# Designing a minibinder against TonB

The target is the energy transducer TonB from Gemmatimonas sp.

Target sequence: MPDERPQMLNDDLPFRYPVAMYQRKVQGNVILRLFVDADGRVVPDSIRIAEPSGHAALDSAALAGASQLRFRPARLRGTPMAVVLRYPVHFRHPQGAPLPADSL

Starting minibinder: MDEYEIEVSRGGETLHVTRINATPEQAIFRAMEIVADIPPLPEAVSALSEDEDEDGNIVLELIAYADERDEDGELREVYIDYRARIRRLRRRR

A model of the two together, with the target as the first chain:
């Protein structure tokens, strides 16, 4: 049984909010499925959308950035191993999510 | 590339059988993908071991990881064991 889960290492997430979606304050989550090899690298041909956001531009942005992710690999007793994992990409606008109709 | 039959099972019960034209490495990845799509849709799937049986089939012991909330609302790790058998087939012409 693996005793360490993979951990993402990037300081900055490699996902660029599409400009048109940002201007329209469209938010969403894209769940990717990634094959992370024993060296902690995402295999590019393995990148899939497991759950789309409902917005093609957000989905495309998630796919475009996924190959730049780097991980500390999963391990079993110190031995690194490959893993297939689900990775959420969150597109959140600072002014997103409408306020309640009530005055606050 | 060859044709492979991938059988995924849990506790001796076959859950999925599929065929793919692939390298052996691609067939192993496909087996892990199949498990990743089985409810409860685990967050991660790893191969704990990769062996061969007497017939040369690739046999994988797979573990799927998910977080679930317990009765108190606390997240806990859930593990599910699967087995995959990958058998090379010959094409007919």
């Amino acid at each position: 049984m693996p005793d360490e889960r993979p951990q993402m290492l990037n300081d900055d997430l490699p996902f660029r909010y599409p400009v048109a979606m940002y201007q329209r304050k469209v938010q969403g989550n894209v769940i990717l499925r990634l094959f992370v090899d024993a060296d902690g690298r995402v295999v590019p041909d393995s990148i899939r959308i497991a759950e789309p956001s409902g917005h093609a531009a957000l989905d495309s942005a998630a796919l475009a950035g996924a190959s730049q992710l780097r991980f500390r690999p999963a391990r079993l007793r110190g031995t690194p191993m490959a893993v297939v994992l689900r990775y959420p990409v969150h597109f959140r606008h600072p002014q997103g999510a409408p306020l309640p109709a009530d005055s606050l | 590339m060859d044709e492979y039959e991938i059988e995924v099972s849990r506790g001796g019960e076959t859950l999925h059988v599929t065929r793919i034209n692939a390298t052996p490495e691609q067939a192993i990845f496909r087996a892990m993908e199949i498990v990743a799509d089985i409810p409860p849709l685990p967050e991660a799937v790893s191969a704990l071991s990769e062996d061969e049986d007497e017939d040369g089939n690739i046999v994988l012991e797979l573990i799927a990881y998910a977080d679930e909330r317990d009765e108190d609302g606390e997240l806990r790790e859930v593990y599910i064991d699967y087995r995959a058998r990958i058998r090379r087939l010959r094409r007919r012409r």

Every structure here is computed, and every gain, loss or tie is an estimate, not a measurement.

## Helix 1 and strand 5

The first round makes two replacements in the binder, A36P and E77H. A36, in helix 1, lightly brushes the target's R33 and V84, while E77, in strand 5, lies against the target's R5 and forms a salt bridge with it. Computed binding drops sharply, and the starting design remains the parent, the best design so far.

The variant has no reliable docked position. Proline may distort the helix, and histidine gives up the negative charge, but their effects cannot be separated here.

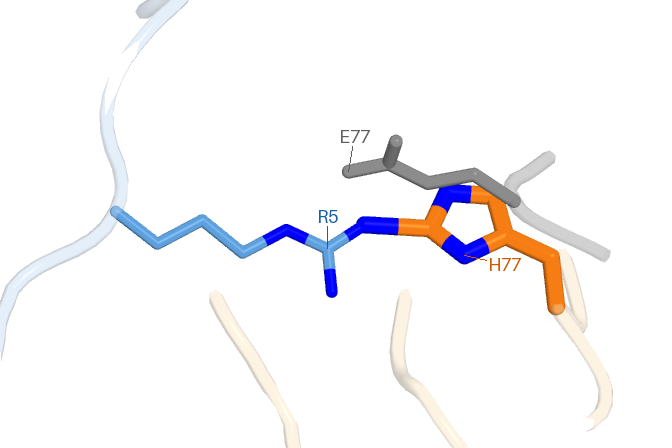
E77H beside target R5, with the old side chain in gray, the new one in orange and target residues in blue. Dashes in these pictures mark polar contacts in a single prediction; the discussion ignores those that don't recur across predictions.

## Strand 3 and the target's loops

S46F changes a binder serine that only grazes the target's P2, A82 and V83. The modelled interaction gets much stronger, and this design becomes the parent.

F46 nestles against target P2, A74, M81 and V83, probably filling a hydrophobic hollow that serine left open. Next door, binder A47 gains a backbone hydrogen bond to target A82, and binder L48 trades target M1 for M81. The gain comes even though binder I63 leaves target P2 and binder D67 loses its salt bridge to target R5.

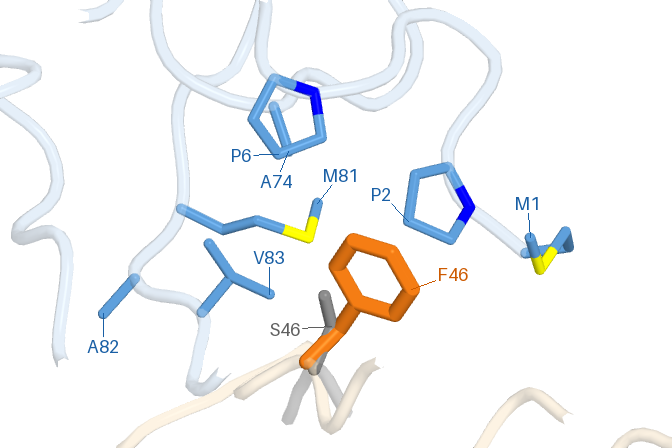
S46F among target residues including P2, A74, M81 and V83.

## Around the target's F35 and the strand pairing

F29M and Y65M arrive together. The binder's F29, in helix 1, rests on target F35, S46 and V84, and its Y65, in strand 4, rests on target R5. Computed binding goes up, and both replacements are carried forward.

M29 keeps F35 and S46 but exchanges V84 for the target's V43, while M65 stays against R5. Flexible methionines may fit these surfaces more easily than rigid rings, though neither can claim the credit alone.

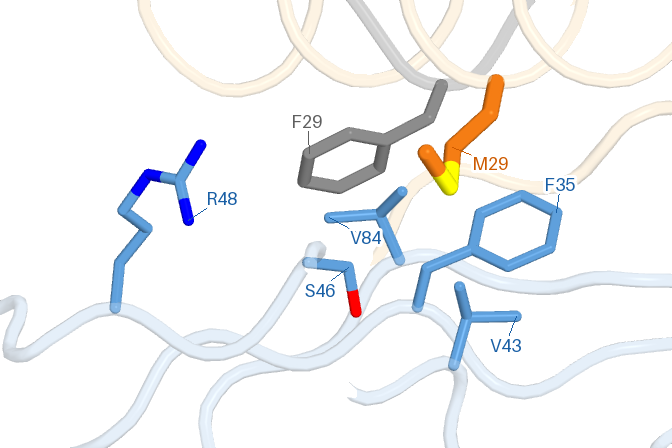
F29M near target F35, V43, S46 and V84.

E43A trims a strand 3 glutamate whose backbone hydrogen-bonds to the backbone of target R86. Computed binding is essentially unchanged, so the parent stays.

Alanine makes the same bond, although binder A36 slips off target R33. The glutamate side chain seems to add little in this parent.

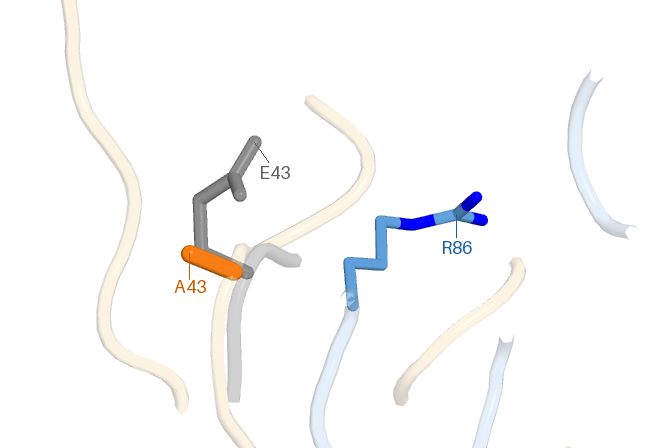
E43A beside target R86.

The next round pairs M29F with D37G, both in the binder's helix 1. M29 touches target F35, V43 and S46, and D37 forms a salt bridge with target R33. The modelled interaction gets weaker, and neither is kept.

F29 returns to its earlier partners, and G37 makes no lasting contact. A new salt bridge from binder E33 to target R48 does not make up the difference. Losing the D37 charge pair is a plausible cause, but the phenylalanine may contribute too.

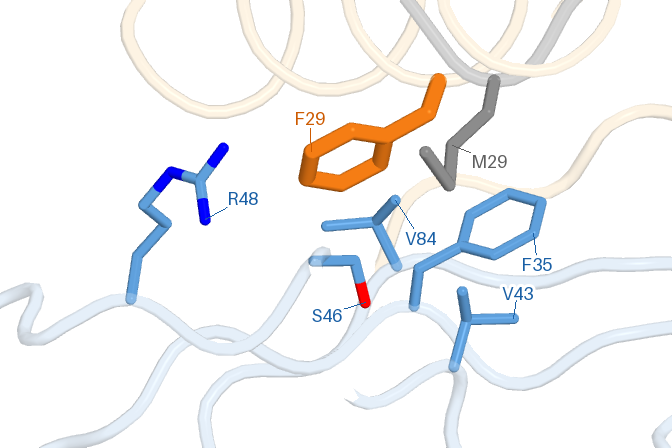
M29F with target F35, V43, S46 and V84 nearby.

In strand 4, I63R puts a charge in place of an isoleucine lying against the target's M1. Computed binding holds about level, and the parent keeps I63.

The arginine only skims M1, which suggests that this contact with the tip of the target chain matters little.

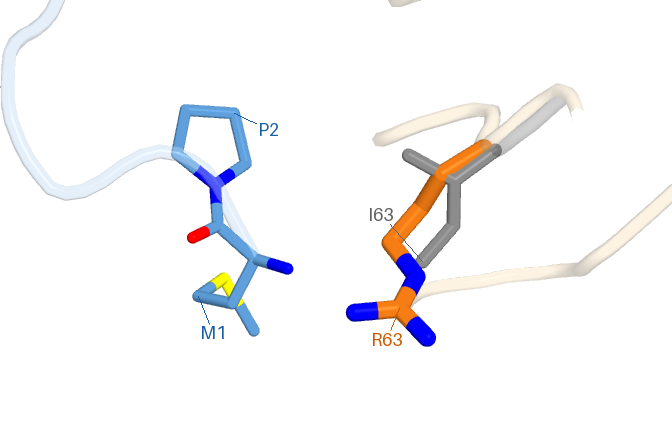
I63R near target M1 and P2.

E43N revisits the binder glutamate that pairs, backbone to backbone, with target R86. The modelled interaction strengthens, making this the new parent.

N43 forms the same hydrogen bond, so the contacts do not explain the gain. Removing the negative charge is unlikely to be the whole story, since alanine does that with no benefit.

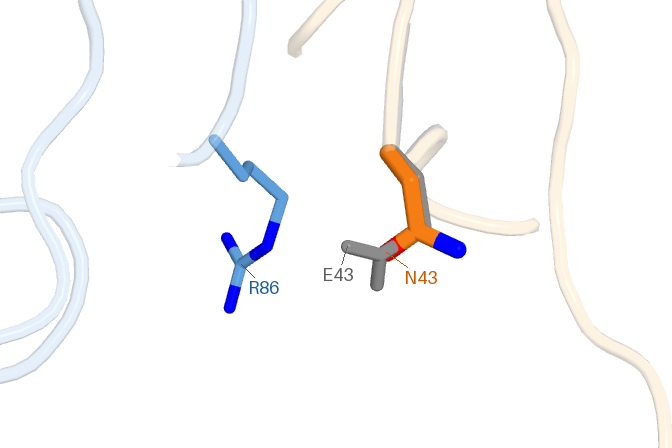
E43N next to target R86.

A44P and M65F share a round. The binder's A44, in strand 3, sits loosely by target V83, V84 and L85, while its M65 leans on target R5. Computed binding goes down, and both are dropped.

P44 now meets R5, and F65 shifts to target M1 and P2. The backbone bond from binder N43 to target R86 disappears, and helix 1 rearranges its contacts, bringing binder R30 close to the like-charged target R33. Proline suits strands poorly and may upset the pairing, though F65 could share the blame.

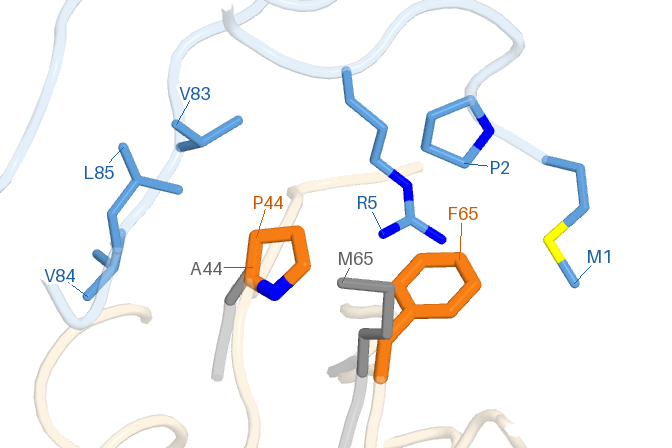
M65F and A44P with target M1, P2, R5, V83, V84 and L85.

## Helix 1 and the target's arginines

E33R reverses the charge of a binder glutamate that makes only glancing contact with target R33, S46 and V84. The modelled interaction becomes far weaker, and the replacement is discarded.

The new arginine sits close to the target's R48, so repulsion is the likely reason. Even a residue with few contacts can matter through its charge.

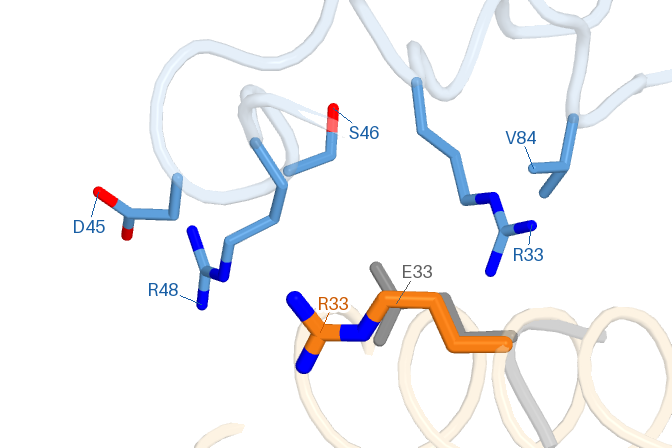
Binder E33R near target R33, D45, S46 and R48.

D37S shortens the binder aspartate that forms the salt bridge to target R33. Computed binding falls steeply, leaving the parent in place.

Serine still hydrogen-bonds to R33, but a neutral hydroxyl appears to be a poor substitute for a carboxylate. Binder A36 also loses touch with that arginine, and binder F46 with target P6.

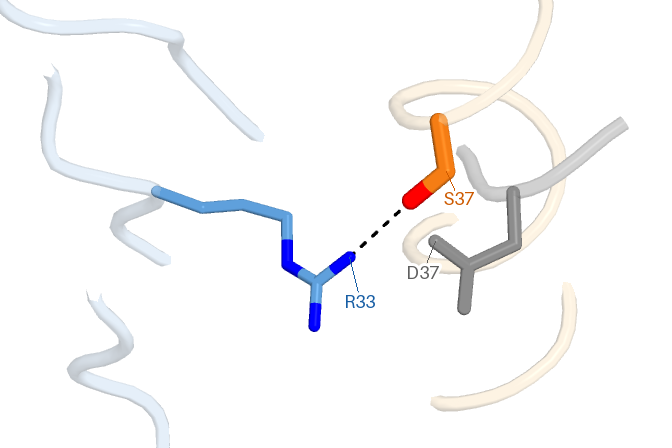
D37S facing target R33.

## Strands 2 through 5

F46M replaces the binder ring that, in this parent, touches target P2, P6, A74, M81 and V83. The modelled interaction weakens, so F46 stays.

Methionine reaches all of these except P6. The backbone bond between binder A47 and target A82 goes, as do the contacts of binder M32 with target A82 and binder A36 with target R33. A slim, flexible chain probably fills the hollow less well than a ring.

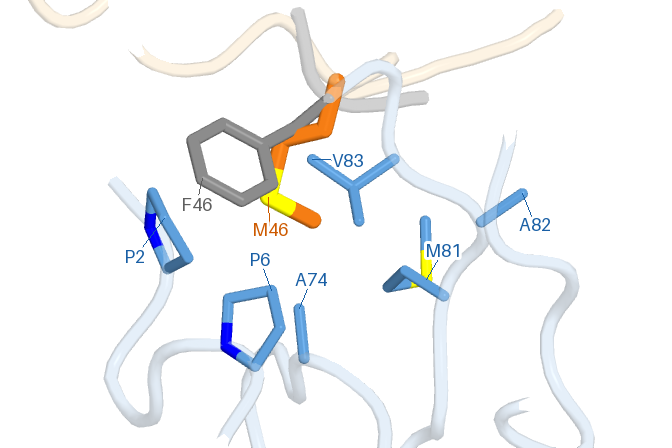
F46M surrounded by target P2, P6, A74, M81, A82 and V83.

I20V alters a strand 2 residue of the binder that has no consistent contact with the target. Computed binding hardly moves, and the replacement is not adopted.

Valine makes no such contact either, as might be expected of a conservative change away from the interface.

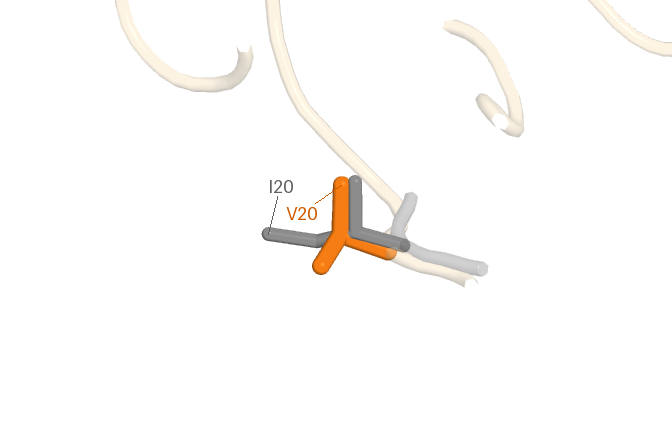
I20V, with no target residue close enough to be drawn.

E77I puts a hydrophobic side chain where the binder has its salt bridge to target R5. Computed binding goes down by a wide margin, and E77 is retained.

Isoleucine only brushes R5 and cannot pair with its charge. Binder M32 and A47 also lose target A82, and binder F46 loses target P6, hinting that the salt bridge helps seat the wider interface.

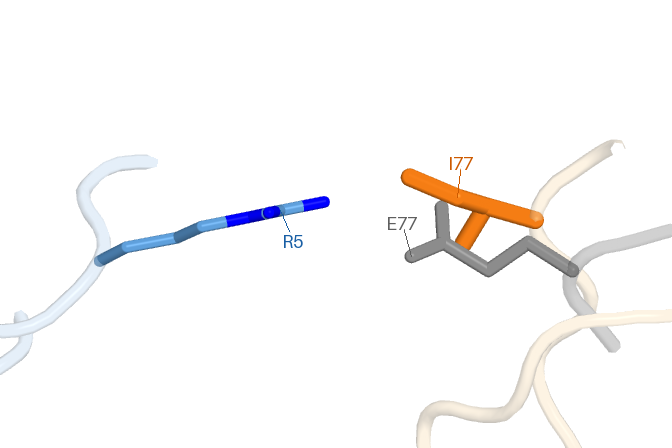
E77I beside target R5.

F46I tries a branched side chain in place of the binder ring wedged among target P2, P6, A74, M81 and V83. The result is a weaker modelled interaction, and the parent stands.

Isoleucine holds P2, M81 and V83 but misses P6 and A74, and binder M32 parts from target A82. It seems too short to span the hollow.

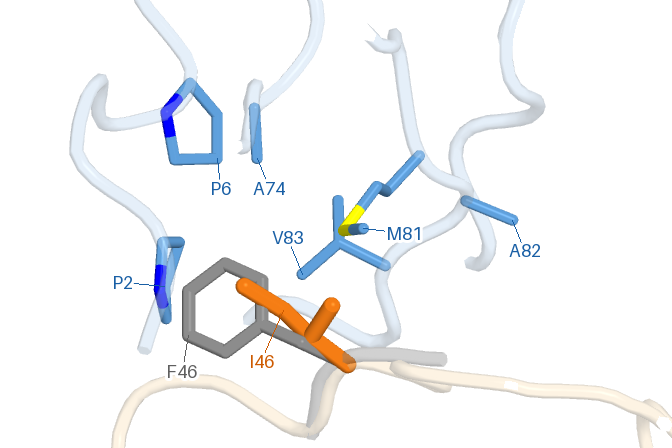
F46I amid target P2, P6, A74, M81, A82 and V83.

M65I swaps out the binder methionine resting on target R5. The modelled interaction is about as strong as before, and M65 is kept.

I65 touches target M1 instead, while binder A47 and L48 lose their contacts with target A82 and M81. Position 65 appears to have some latitude. The tie also cautions against treating the A47 backbone bond as essential.

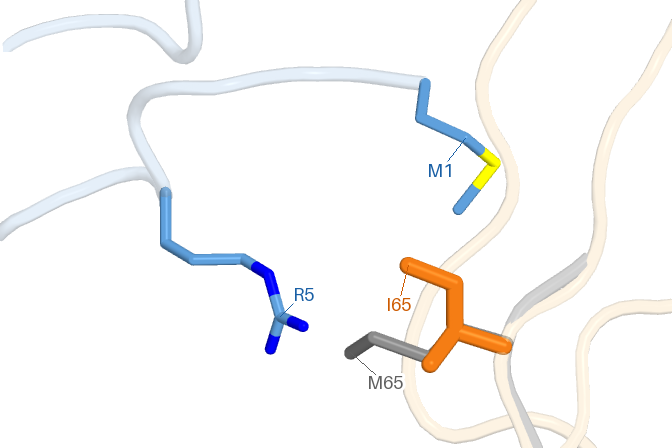
M65I with target M1 and R5.

## The helix and strands facing R33, V83 and R5

D37Y sets a large aromatic residue in place of the binder aspartate paired with target R33. Computed binding plunges, and the replacement is rejected.

No dependable bound arrangement emerges, so there are no new contacts to read. Like serine and glycine, tyrosine lacks the negative charge, and its bulk may be a further burden.

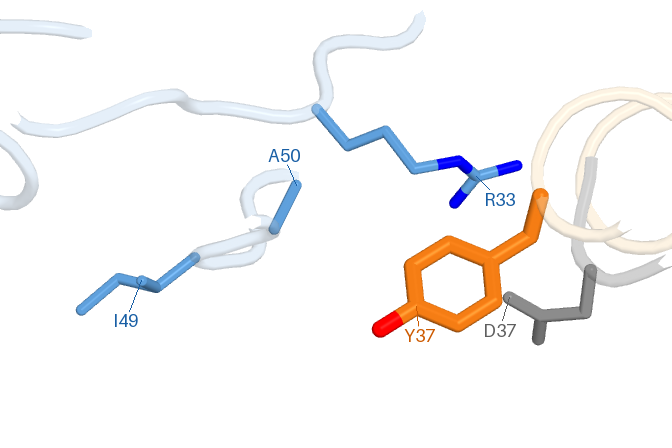
D37Y near target R33, I49 and A50.

A44V enlarges the binder alanine that lightly touches target V83, V84 and L85. Computed binding declines, so the parent keeps alanine.

Valine does press against V83 and L85, but binder M32, A36 and F46 each lose a target contact, and binder R30 approaches target R33. The extra bulk may nudge the binder out of its seat, which would also fit the round with proline here.

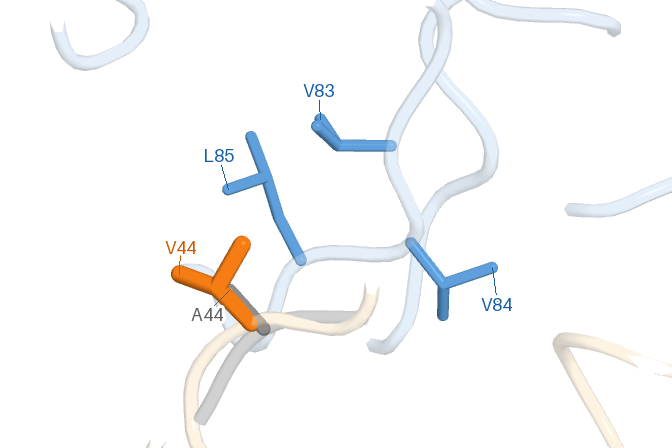
A44V alongside target V83, V84 and L85.

F46L offers leucine to the target's P2, P6, A74, M81 and V83, all touched by the binder's phenylalanine. The modelled interaction gets weaker, and F46 remains.

Like isoleucine, leucine misses P6 and A74. Binder M32 and A47 lose target A82, and binder R30 again nears target R33. Being hydrophobic is apparently not enough, and the ring's size and flat shape probably matter.

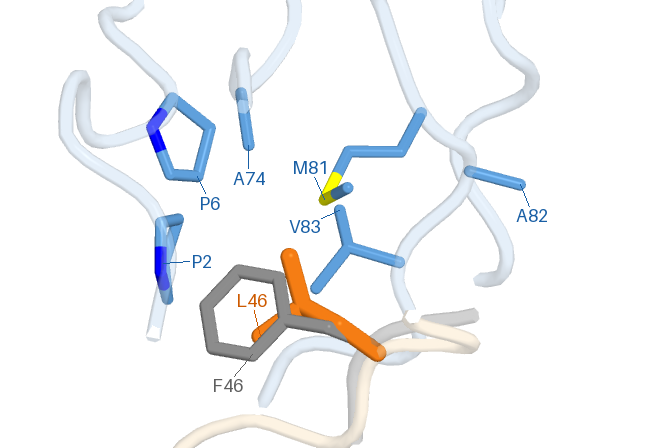
F46L within the site formed by target P2, P6, A74, M81, A82 and V83.

E77D keeps the charge of the binder glutamate bridging to target R5 but shortens it by one carbon. Computed binding goes down heavily, and the parent is unchanged.

The complex cannot be placed with confidence. Taken with the isoleucine result, this suggests that position 77 needs both a negative charge and enough length to deliver it.

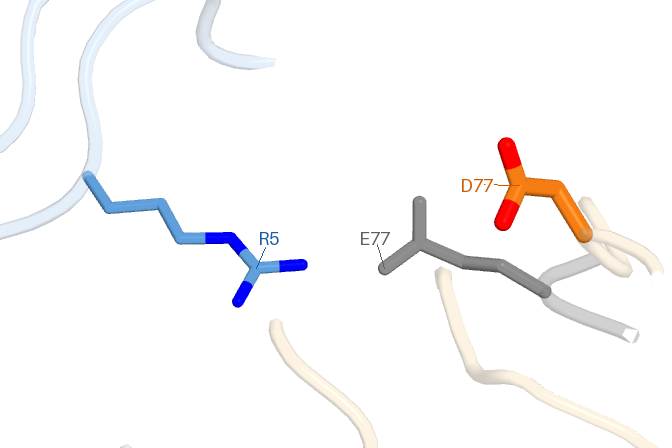
E77D near target R5.

## What TonB wants from a binder

The best design carries S46F, F29M, Y65M and E43N, and its computed binding is far stronger than that of the start, with a confidently modelled interface.

Final minibinder: MDEYEIEVSRGGETLHVTRINATPEQAIMRAMEIVADIPPLPNAVFALSEDEDEDGNIVLELIAMADERDEDGELREVYIDYRARIRRLRRRR

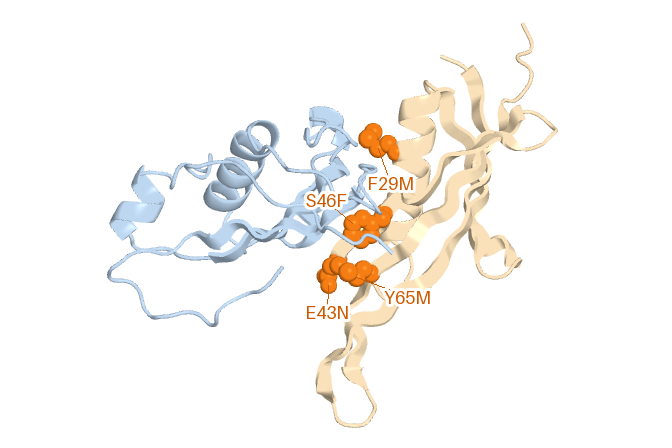
The whole final complex, with the target in pale blue, the binder in pale orange and side chains that differ from the start as orange spheres.

The predictions favor a binder strand that pairs with the target's backbone, from binder positions 43, 45 and 47 to target R86, V84 and A82. Along it, they prefer asparagine at 43, for unclear reasons, and a small alanine at 44. Position 46 does best with phenylalanine, reaching target P2, P6, A74, M81 and V83, where serine, methionine, isoleucine and leucine all fall short.

They also favor two salt bridges, binder D37 to target R33 and binder E77 to target R5. Between these and the strand, binder M29 and M32 cover the target's F35, although M29 is never tested alone and M32 is never varied. Binder positions 20, 63 and 65 tolerate the single replacements tried.

What the predictions discourage is removing either of those acids, shortening E77, adding bulk at binder position 44, or placing a positive charge at binder position 33, near the target's R48. Proline at 36 or 44 is also suspect, though each appears only alongside another replacement.